# Designing a nanobody against a YokE-like PH domain

A tryptophan stands out at this binding site, its broad ring projecting from a strand next to a loop phenylalanine. It belongs to a YokE-like PH domain-containing protein from a Chloroflexota bacterium, and the sequence here may be just one domain of that protein. The binder is a 125-residue nanobody. All structures and outcomes below are model predictions, not laboratory measurements.

Target: MPLFIPKQETVIAFFEPLLEHGERIETAFWCEQRLPLWLAYLIDEVPLGDIVFMKIRHRYFACLTDRRLLFMGSSGMHNPIPAKLRYYPRASVSCKQFTNWFGGHVSMDLLIDGQLQRYRVPRSQINQARPCKSLDGQPGPGGPPTGVGQVAPPLT

Starting nanobody: QVQLVESGGGSVQAGGSLRLSCAASGQTSRIDQLGWFRQAPGKEREGVAALRKSSGTTYYADSVKGRFTVSLDNAKNTVYLQMNSLKPEDTALYYCAADVKYYYGSDYYNDDEYWGQGTQVTVSA

Predicted starting complex, target first:
């Protein structure tokens, strides 16, 4: 029973087979996607609603490269779920909020193709996630994704 | 749903003091932390001080330790920031914020954040 998030080197290794030729990893970390606000309101309105929605948790390994931001699904035991892969060109991503709560976590809000995606980064992962703070909708140093050398494209 | 209203901002000379207040209302029972953030023009928003409601534990940015004190009046759901020995570099728009967490037993499953409108603090040399 793994109680700890894998070391960064291990998380990086989950993404290496997915890289395009010449693509370089800048960082990798674990995070959890926060539920939509309307679900939080629903939980407050129904008895035992929190039991029902506790199981709707979206956990990810995240990887920022010089071209893309990638998310790979994570089980509650921190095992990778390669079938749950999403990625976005860096030009599609801007960080709208990167709020470090003392003694806790970072709230990371990313605007991706006009849609807000809200993430929670646990305390142990904050330093690894910090490069995402600079995402501003510009292409990365490696330019746009090329598709060359990638093992398989994810479902969109 | 939490509403936060700041007050107490103003202008003061270096070395002076101000006390900021932030009244929380609405569904305040799920608040995990209440805190103060600030943003100077052209700079990123930074954490100043926070208080975990359940334990009373306080946290401070290194730049304000020993000068600022955060406290909570549980009866009024009001967090305070006492700012002493103010410096020109403390000039900023100060925001109150609440970190609201949703738990099933001891297990986290969601969170949200609520922000006040901000109150201006100006410290002249």
């Amino acid at each position: 029973m793994p109680l700890f998030i894998p070391k960064q080197e291990t998380v990086i290794a989950f993404f290496e087979p997915l890289l395009e030729h010449g693509e370089r990893i800048e960082t990798a970390f674990w995070c959890e996607q926060r539920l939509p606000l309307w679900l939080a309101y629903l939980i407050d309105e129904v008895p035992l609603g929190d039991i029902v929605f506790m199981k709707i948790r979206h956990r990810y390994f995240a990887c920022l490269t010089d071209r893309r931001l990638l998310f790979m699904g994570s089980s509650g035991m921190h095992n990778p779920i390669p079938a749950k892969l999403r990625y976005y060109p860096r030009a599609s991503v801007s960080c709208k909020q990167f709020t470090n709560w003392f003694g806790g976590h970072v709230s990371m809000d990313l605007l991706i193709d006009g849609q807000l995606q809200r993430y929670r980064v646990p305390r142990s992962q904050i330093n690894q996630a910090r490069p995402c703070k600079s995402l501003d909708g510009q292409p990365g140093p490696g330019g746009p994704p090329t598709g060359v050398g990638q093992v398989a494209p994810p479902l969109t | 749903q939490v509403q936060l209203v700041e007050s107490g901002g103003g202008s003061v000379q270096a070395g002076g003091s101000l006390r900021l207040s932030c009244a929380a209302s609405g569904q305040t029972s799920r608040i995990d932390q209440l805190g103060w953030f600030r943003q100077a023009p052209g700079k990123e928003r930074e954490g100043v001080a926070a208080l975990r409601k359940s334990s009373g534990t306080t946290y401070y940015a290194d730049s304000v330790k020993g000068r600022f004190t955060v406290s909570l009046d549980n009866a009024k759901n009001t967090v305070y920031l006492q700012m002493n020995s103010l410096k020109p570099e403390d000039t900023a728009l100060y925001y109150c914020a609440a970190d609201v967490k949703y738990y099933y037993g001891s297990d986290y499953y969601n969170d949200d954040e609520y922000w006040g409108q901000g109150t201006q603090v100006t410290v002249s040399a």

Residues are numbered sequentially along each chain, not by an antibody scheme. At the start, the nanobody's framework and CDRs surround the target's W101 and F102. CDR3 also reaches a hydrophobic stretch that includes target L35, L37 and I43, and the target arginines R34, R118 and R120. Each design makes one mutation in the current lead, initially the starting nanobody, and is compared with that lead.

## Y59R

Q: What happens when Y59, in the binder's CDR2, becomes arginine?

A: Y59R ranks worse. The tyrosine rests against target F102, whereas the arginine design cannot be placed on the target with confidence. A flexible, charged side chain is probably a poor substitute for ring-to-ring packing.

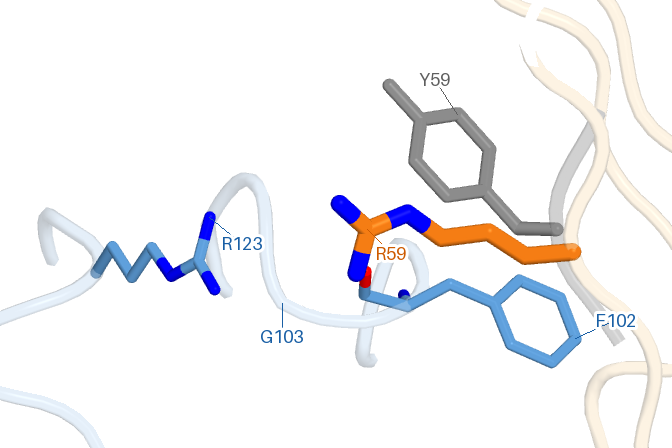
Y59R near target F102, G103 and R123, with the old side chain gray, the new one orange and target residues blue. Each close-up shows one of several predicted models, with close polar atoms joined by dashes; some don't hold up in repeat predictions, and the text doesn't count them.

## Y59L

Q: How does leucine fare at the same position?

A: Y59L scores below the current lead. Again the contact with target F102 gives way to an uncertain binding mode. Leucine is hydrophobic but shorter and not flat, so the two mutations together suggest a preference for an aromatic ring. Y59 stays.

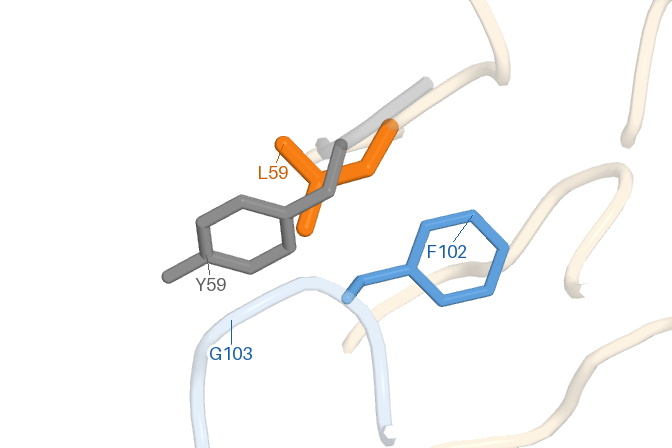
Y59L beside target F102 and G103.

## D112H

Q: In CDR3, what does exchanging D112 for histidine do?

A: D112H brings a predicted gain and becomes the current lead. The aspartate touches target L37 and forms a salt bridge with target R118. Histidine gives up that bridge, but lies against target L35, L37 and A40 and hydrogen-bonds to the L35 backbone. Binder Y108 also loses contact with target R120. A polar ring seems to suit this largely hydrophobic spot better than a carboxylate.

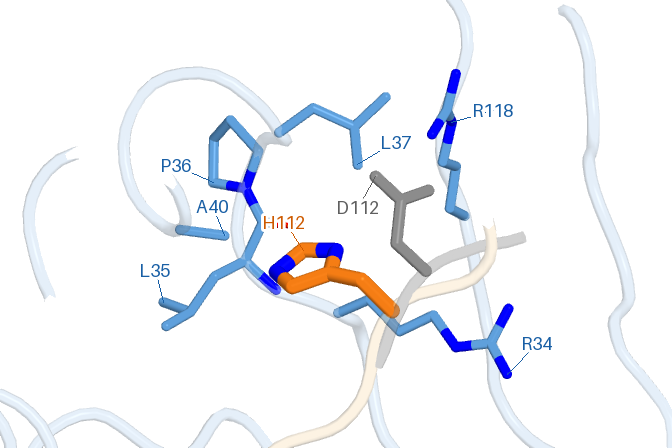
D112H with target L35, L37, A40 and R118.

## N110D

Q: What follows if the binder's N110 becomes aspartate, similar in shape but charged?

A: N110D ranks far lower. The CDR3 asparagine sits against target L35, and with aspartate no reliable arrangement emerges. In the starting model the asparagine also hydrogen-bonds to the L35 backbone. Aspartate has no side-chain donor and would bring a charge next to a leucine, either of which could explain the result.

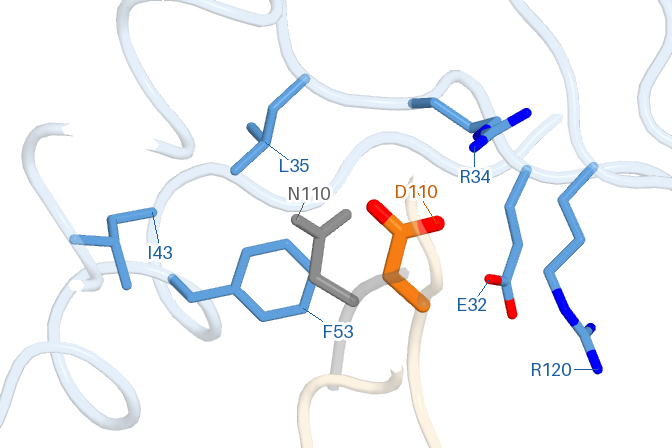
N110D among target E32, R34, L35 and R120.

## D99F

Q: How does phenylalanine compare with D99, near the start of the binder's CDR3?

A: D99F is computed to be favorable and is carried forward. The aspartate already touches target W101. Phenylalanine keeps that contact and extends to target H105, plausibly giving both rings a better packing partner. Elsewhere, binder Y102 gains contact with target A40, while binder E113 loses its hydrogen bond to target W101.

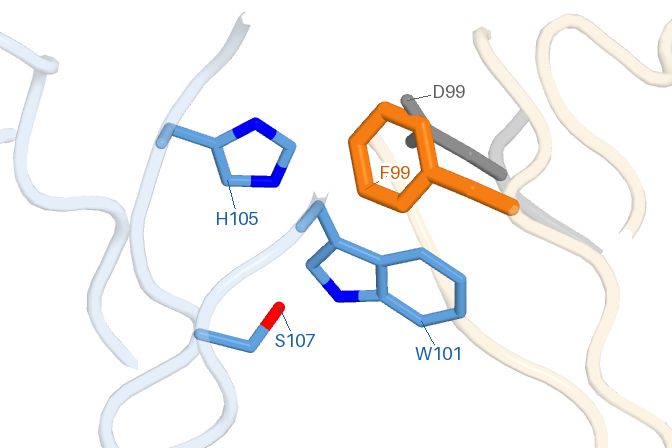
D99F next to target W101, H105 and S107.

## Y104N

Q: What is the effect of shrinking the binder's Y104 to asparagine?

A: Y104N ranks about level with the current lead, so tyrosine stays. In the lead this CDR3 ring lies against target G49, while asparagine meets target F53 instead. The position apparently accepts a smaller, polar residue.

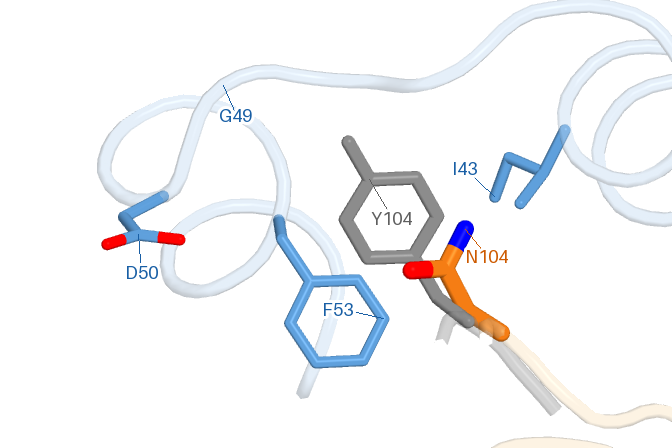
Y104N near target I43, G49, D50 and F53.

## E113S

Q: What if serine takes the place of the binder's E113?

A: E113S is a large predicted loss. This CDR3 glutamate forms a salt bridge with target R34, hydrogen-bonds to target Q97 and S107, and packs against target Q97 and W101. The serine design has no trustworthy placement. Serine removes a negative charge close to target D109, but probably lacks the reach and charge to maintain the network.

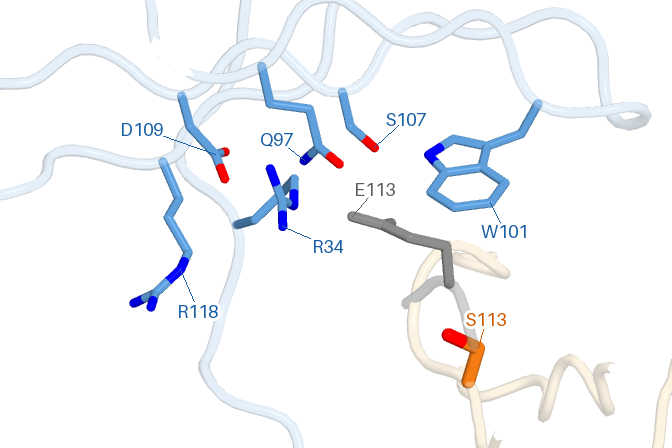
E113S with target R34, Q97, W101, S107 and D109.

## Y102S

Q: How does the design respond when binder Y102, also in CDR3, becomes serine?

A: Y102S scores about the same and is not kept. The tyrosine covers target L37 and A40, while serine only grazes target D50. Binder R30 loses its salt bridge to target D44, but binder Q1 and D111 gain backbone hydrogen bonds to target E45 and R34, respectively. Such rearrangements may offset the missing ring.

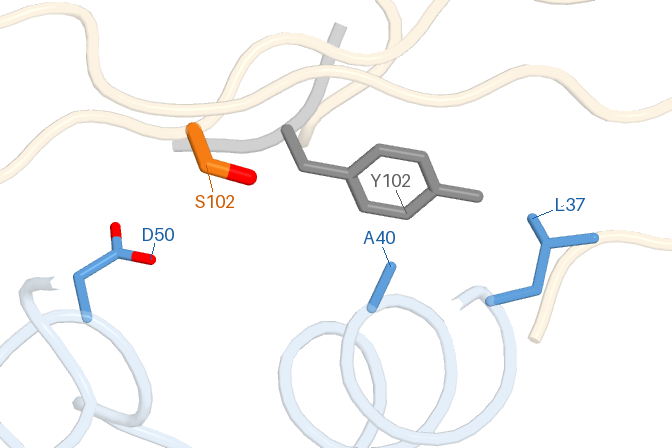
Y102S with target L37, A40 and D50.

## F99G

Q: What happens when the binder's F99 becomes glycine?

A: F99G scores far below the current lead. Packing against target W101 and H105 disappears, and glycine makes no lasting contact. The nanobody shifts, losing the salt bridge from its R30 to target D44 and forming new hydrogen bonds around target D44, E45 and V46. Phenylalanine, which outranks both aspartate and glycine, probably fills space and steadies CDR3.

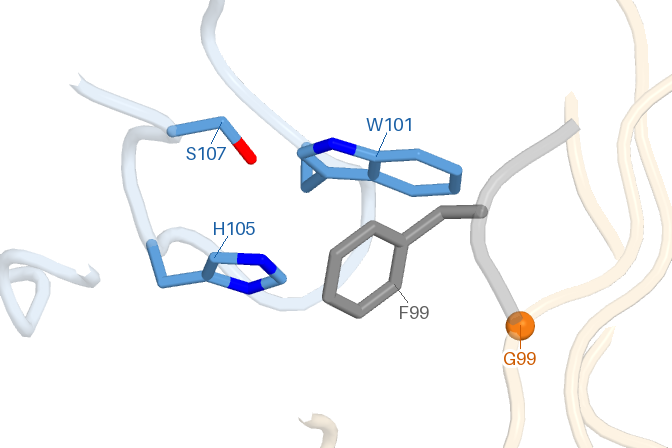
F99G beside target W101, H105 and S107.

## Y114F

Q: What comes of removing the hydroxyl from Y114, at the end of the binder's CDR3?

A: Y114F ranks higher and is the new lead. Tyrosine only brushes target L37, whereas phenylalanine packs against it. The less polar ring likely settles more easily beside the leucine. The predicted gain comes even though binder E113 loses its hydrogen bond to target S107.

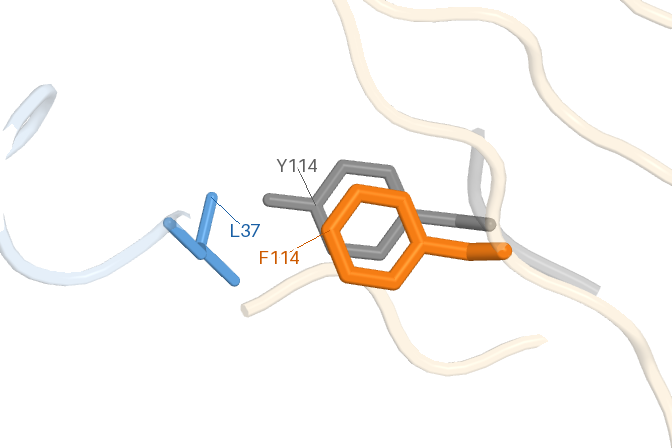
Y114F next to target L37.

## Y102L

Q: How does leucine perform in place of binder Y102?

A: Y102L is computed to be unfavorable. Tyrosine spans target L37 and A40, but leucine retains only A40. Binder Y109 also lets go of target F53 and R57, while binder Y104 picks up target D50. Since serine is tolerated here in an earlier lead, lost bulk alone is not a sufficient reason, and the contacts leave the difference unexplained.

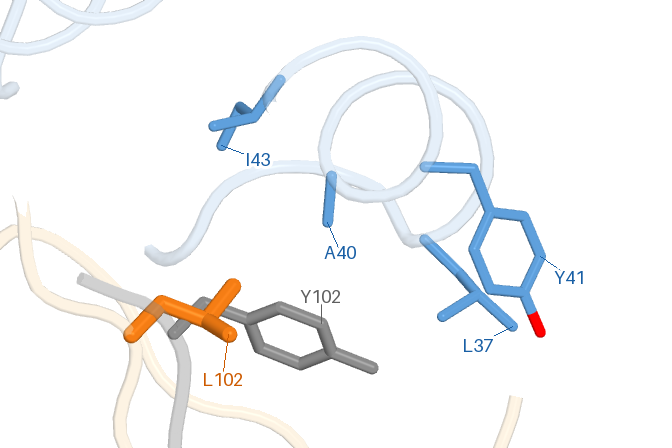
Y102L among target L37, A40, Y41 and I43.

## D111S

Q: What does serine do in place of D111 in the binder's CDR3?

A: D111S ranks worse. The aspartate forms salt bridges with target R34 and R120, and its backbone hydrogen-bonds to target R118. Serine has only a backbone hydrogen bond to R34. Binder R30 gains a salt bridge with target D50, but that apparently does not make up for leaving the arginines without this acidic partner.

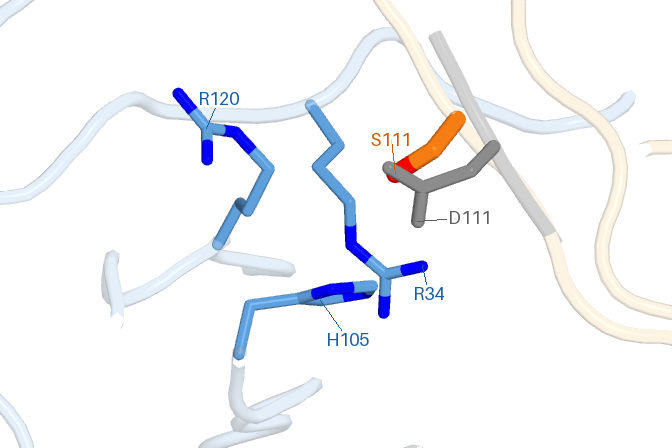
D111S with target R34, H105 and R120.

## Y109H

Q: What results from giving the binder's Y109 the smaller ring of histidine?

A: Y109H comes with a predicted loss. This CDR3 tyrosine nestles among target L35, I43, F53 and R57, and histidine keeps only F53. Binder W115 also loses contact with target W101. A shorter, more polar ring probably cannot span this mostly hydrophobic patch.

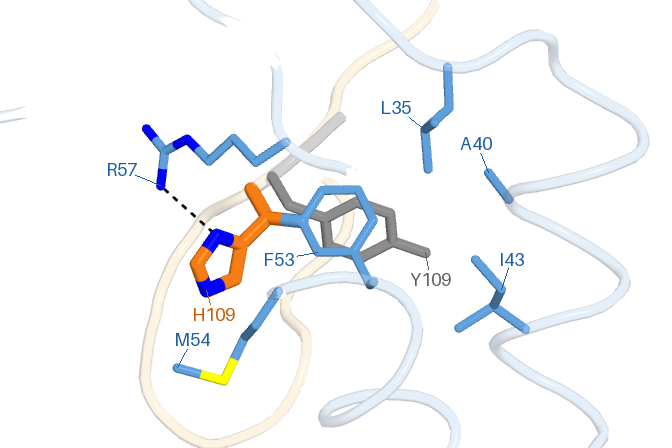
Y109H among target L35, I43, F53 and R57.

## E113I

Q: How does the hydrophobic isoleucine fare in place of binder E113?

A: E113I ranks far worse. The glutamate's salt bridge to target R34, hydrogen bond to target Q97 and packing on target W101 give way to a complex the model cannot settle. With serine and isoleucine both scoring far lower, this position seems to need a long, charged side chain that can accept hydrogen bonds.

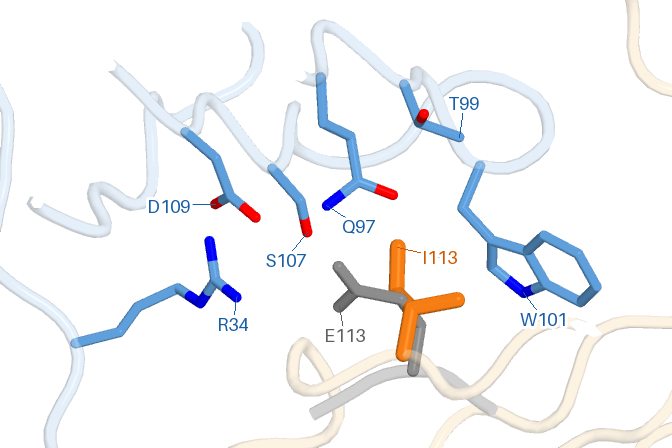
E113I with target R34, Q97, W101 and D109.

## D111L

Q: What happens with leucine at the binder's D111?

A: D111L is computed to be strongly unfavorable. Like serine, leucine trades the salt bridges with target R34 and R120 for a backbone hydrogen bond to R34. Binder Y108 also loses target R120, and binder Y109 loses target L35. Both mutations point to a need for negative charge, and crowding the arginines with nonpolar bulk may explain leucine's larger predicted loss.

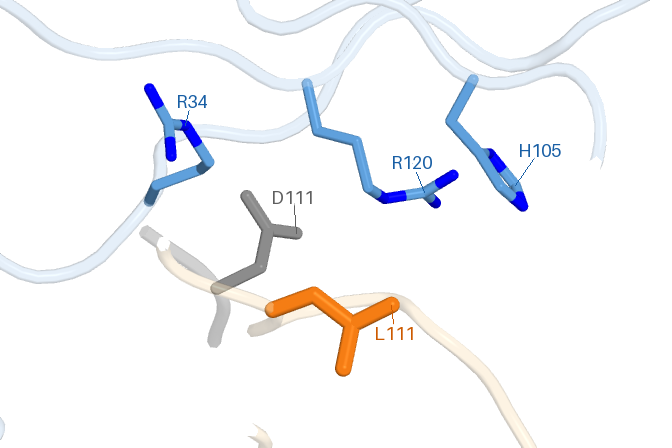
D111L with target R34, H105 and R120.

## D107F

Q: What is the effect of replacing D107, in the binder's CDR3, with phenylalanine?

A: D107F leaves the ranking essentially unchanged and is not adopted. Old and new side chains both lie against target F53. Binder Q33 gains contact with target W101 as binder W115 loses it, and other small changes run both ways. Putting a ring next to a ring does not guarantee a predicted gain.

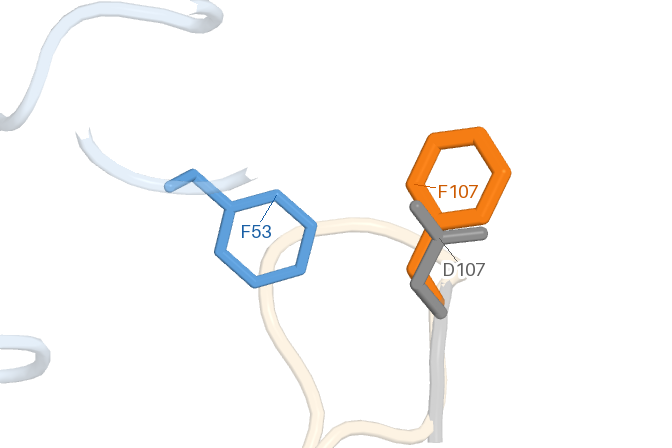
D107F beside target F53.

## The resulting design

The best design is D99F + D112H + Y114F. It ranks far above the starting nanobody, although its predicted interface is only moderately confident. In this model, binder H112 packs against target L37 and R118 and hydrogen-bonds to R118.

Final nanobody: QVQLVESGGGSVQAGGSLRLSCAASGQTSRIDQLGWFRQAPGKEREGVAALRKSSGTTYYADSVKGRFTVSLDNAKNTVYLQMNSLKPEDTALYYCAAFVKYYYGSDYYNDHEFWGQGTQVTVSA

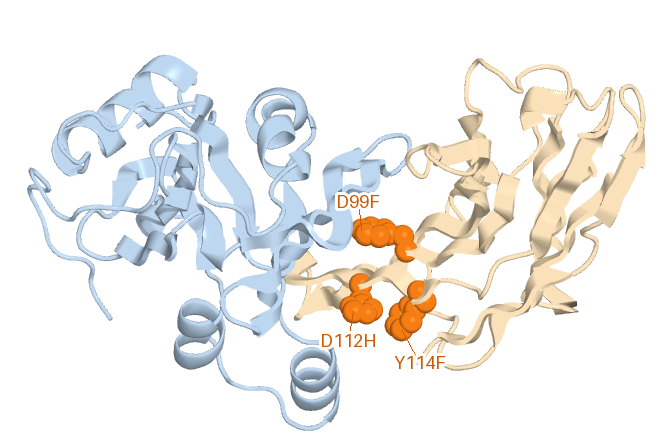
The whole final complex, with the target pale blue, the binder pale orange and the side chains that differ from the start as orange spheres.

## What this target wants from a binder

The predictions favor aromatic side chains against the target's rings and hydrophobic patches. Binder F99 covers target W101 and H105, and binder Y59 meets target F102. The full tyrosine at binder position 109 spans target L35, I43 and F53. Beside target L37, histidine is preferred to aspartate at binder position 112, and phenylalanine to tyrosine at 114.

They also favor well-placed acids: binder D111 at target R34 and R120, and binder E113 at target R34 and Q97. Next to target L35, binder position 110 does much better with neutral asparagine than with aspartate.

Binder positions 104 and 107 tolerate the mutations tried, with no predicted gain, while position 102 accepts serine but not leucine. The predictions argue most strongly against neutralizing the acids at binder positions 111 and 113, placing an acid at 110, or removing the side chain at 99. They also discourage giving up the tyrosines at 59 and 109.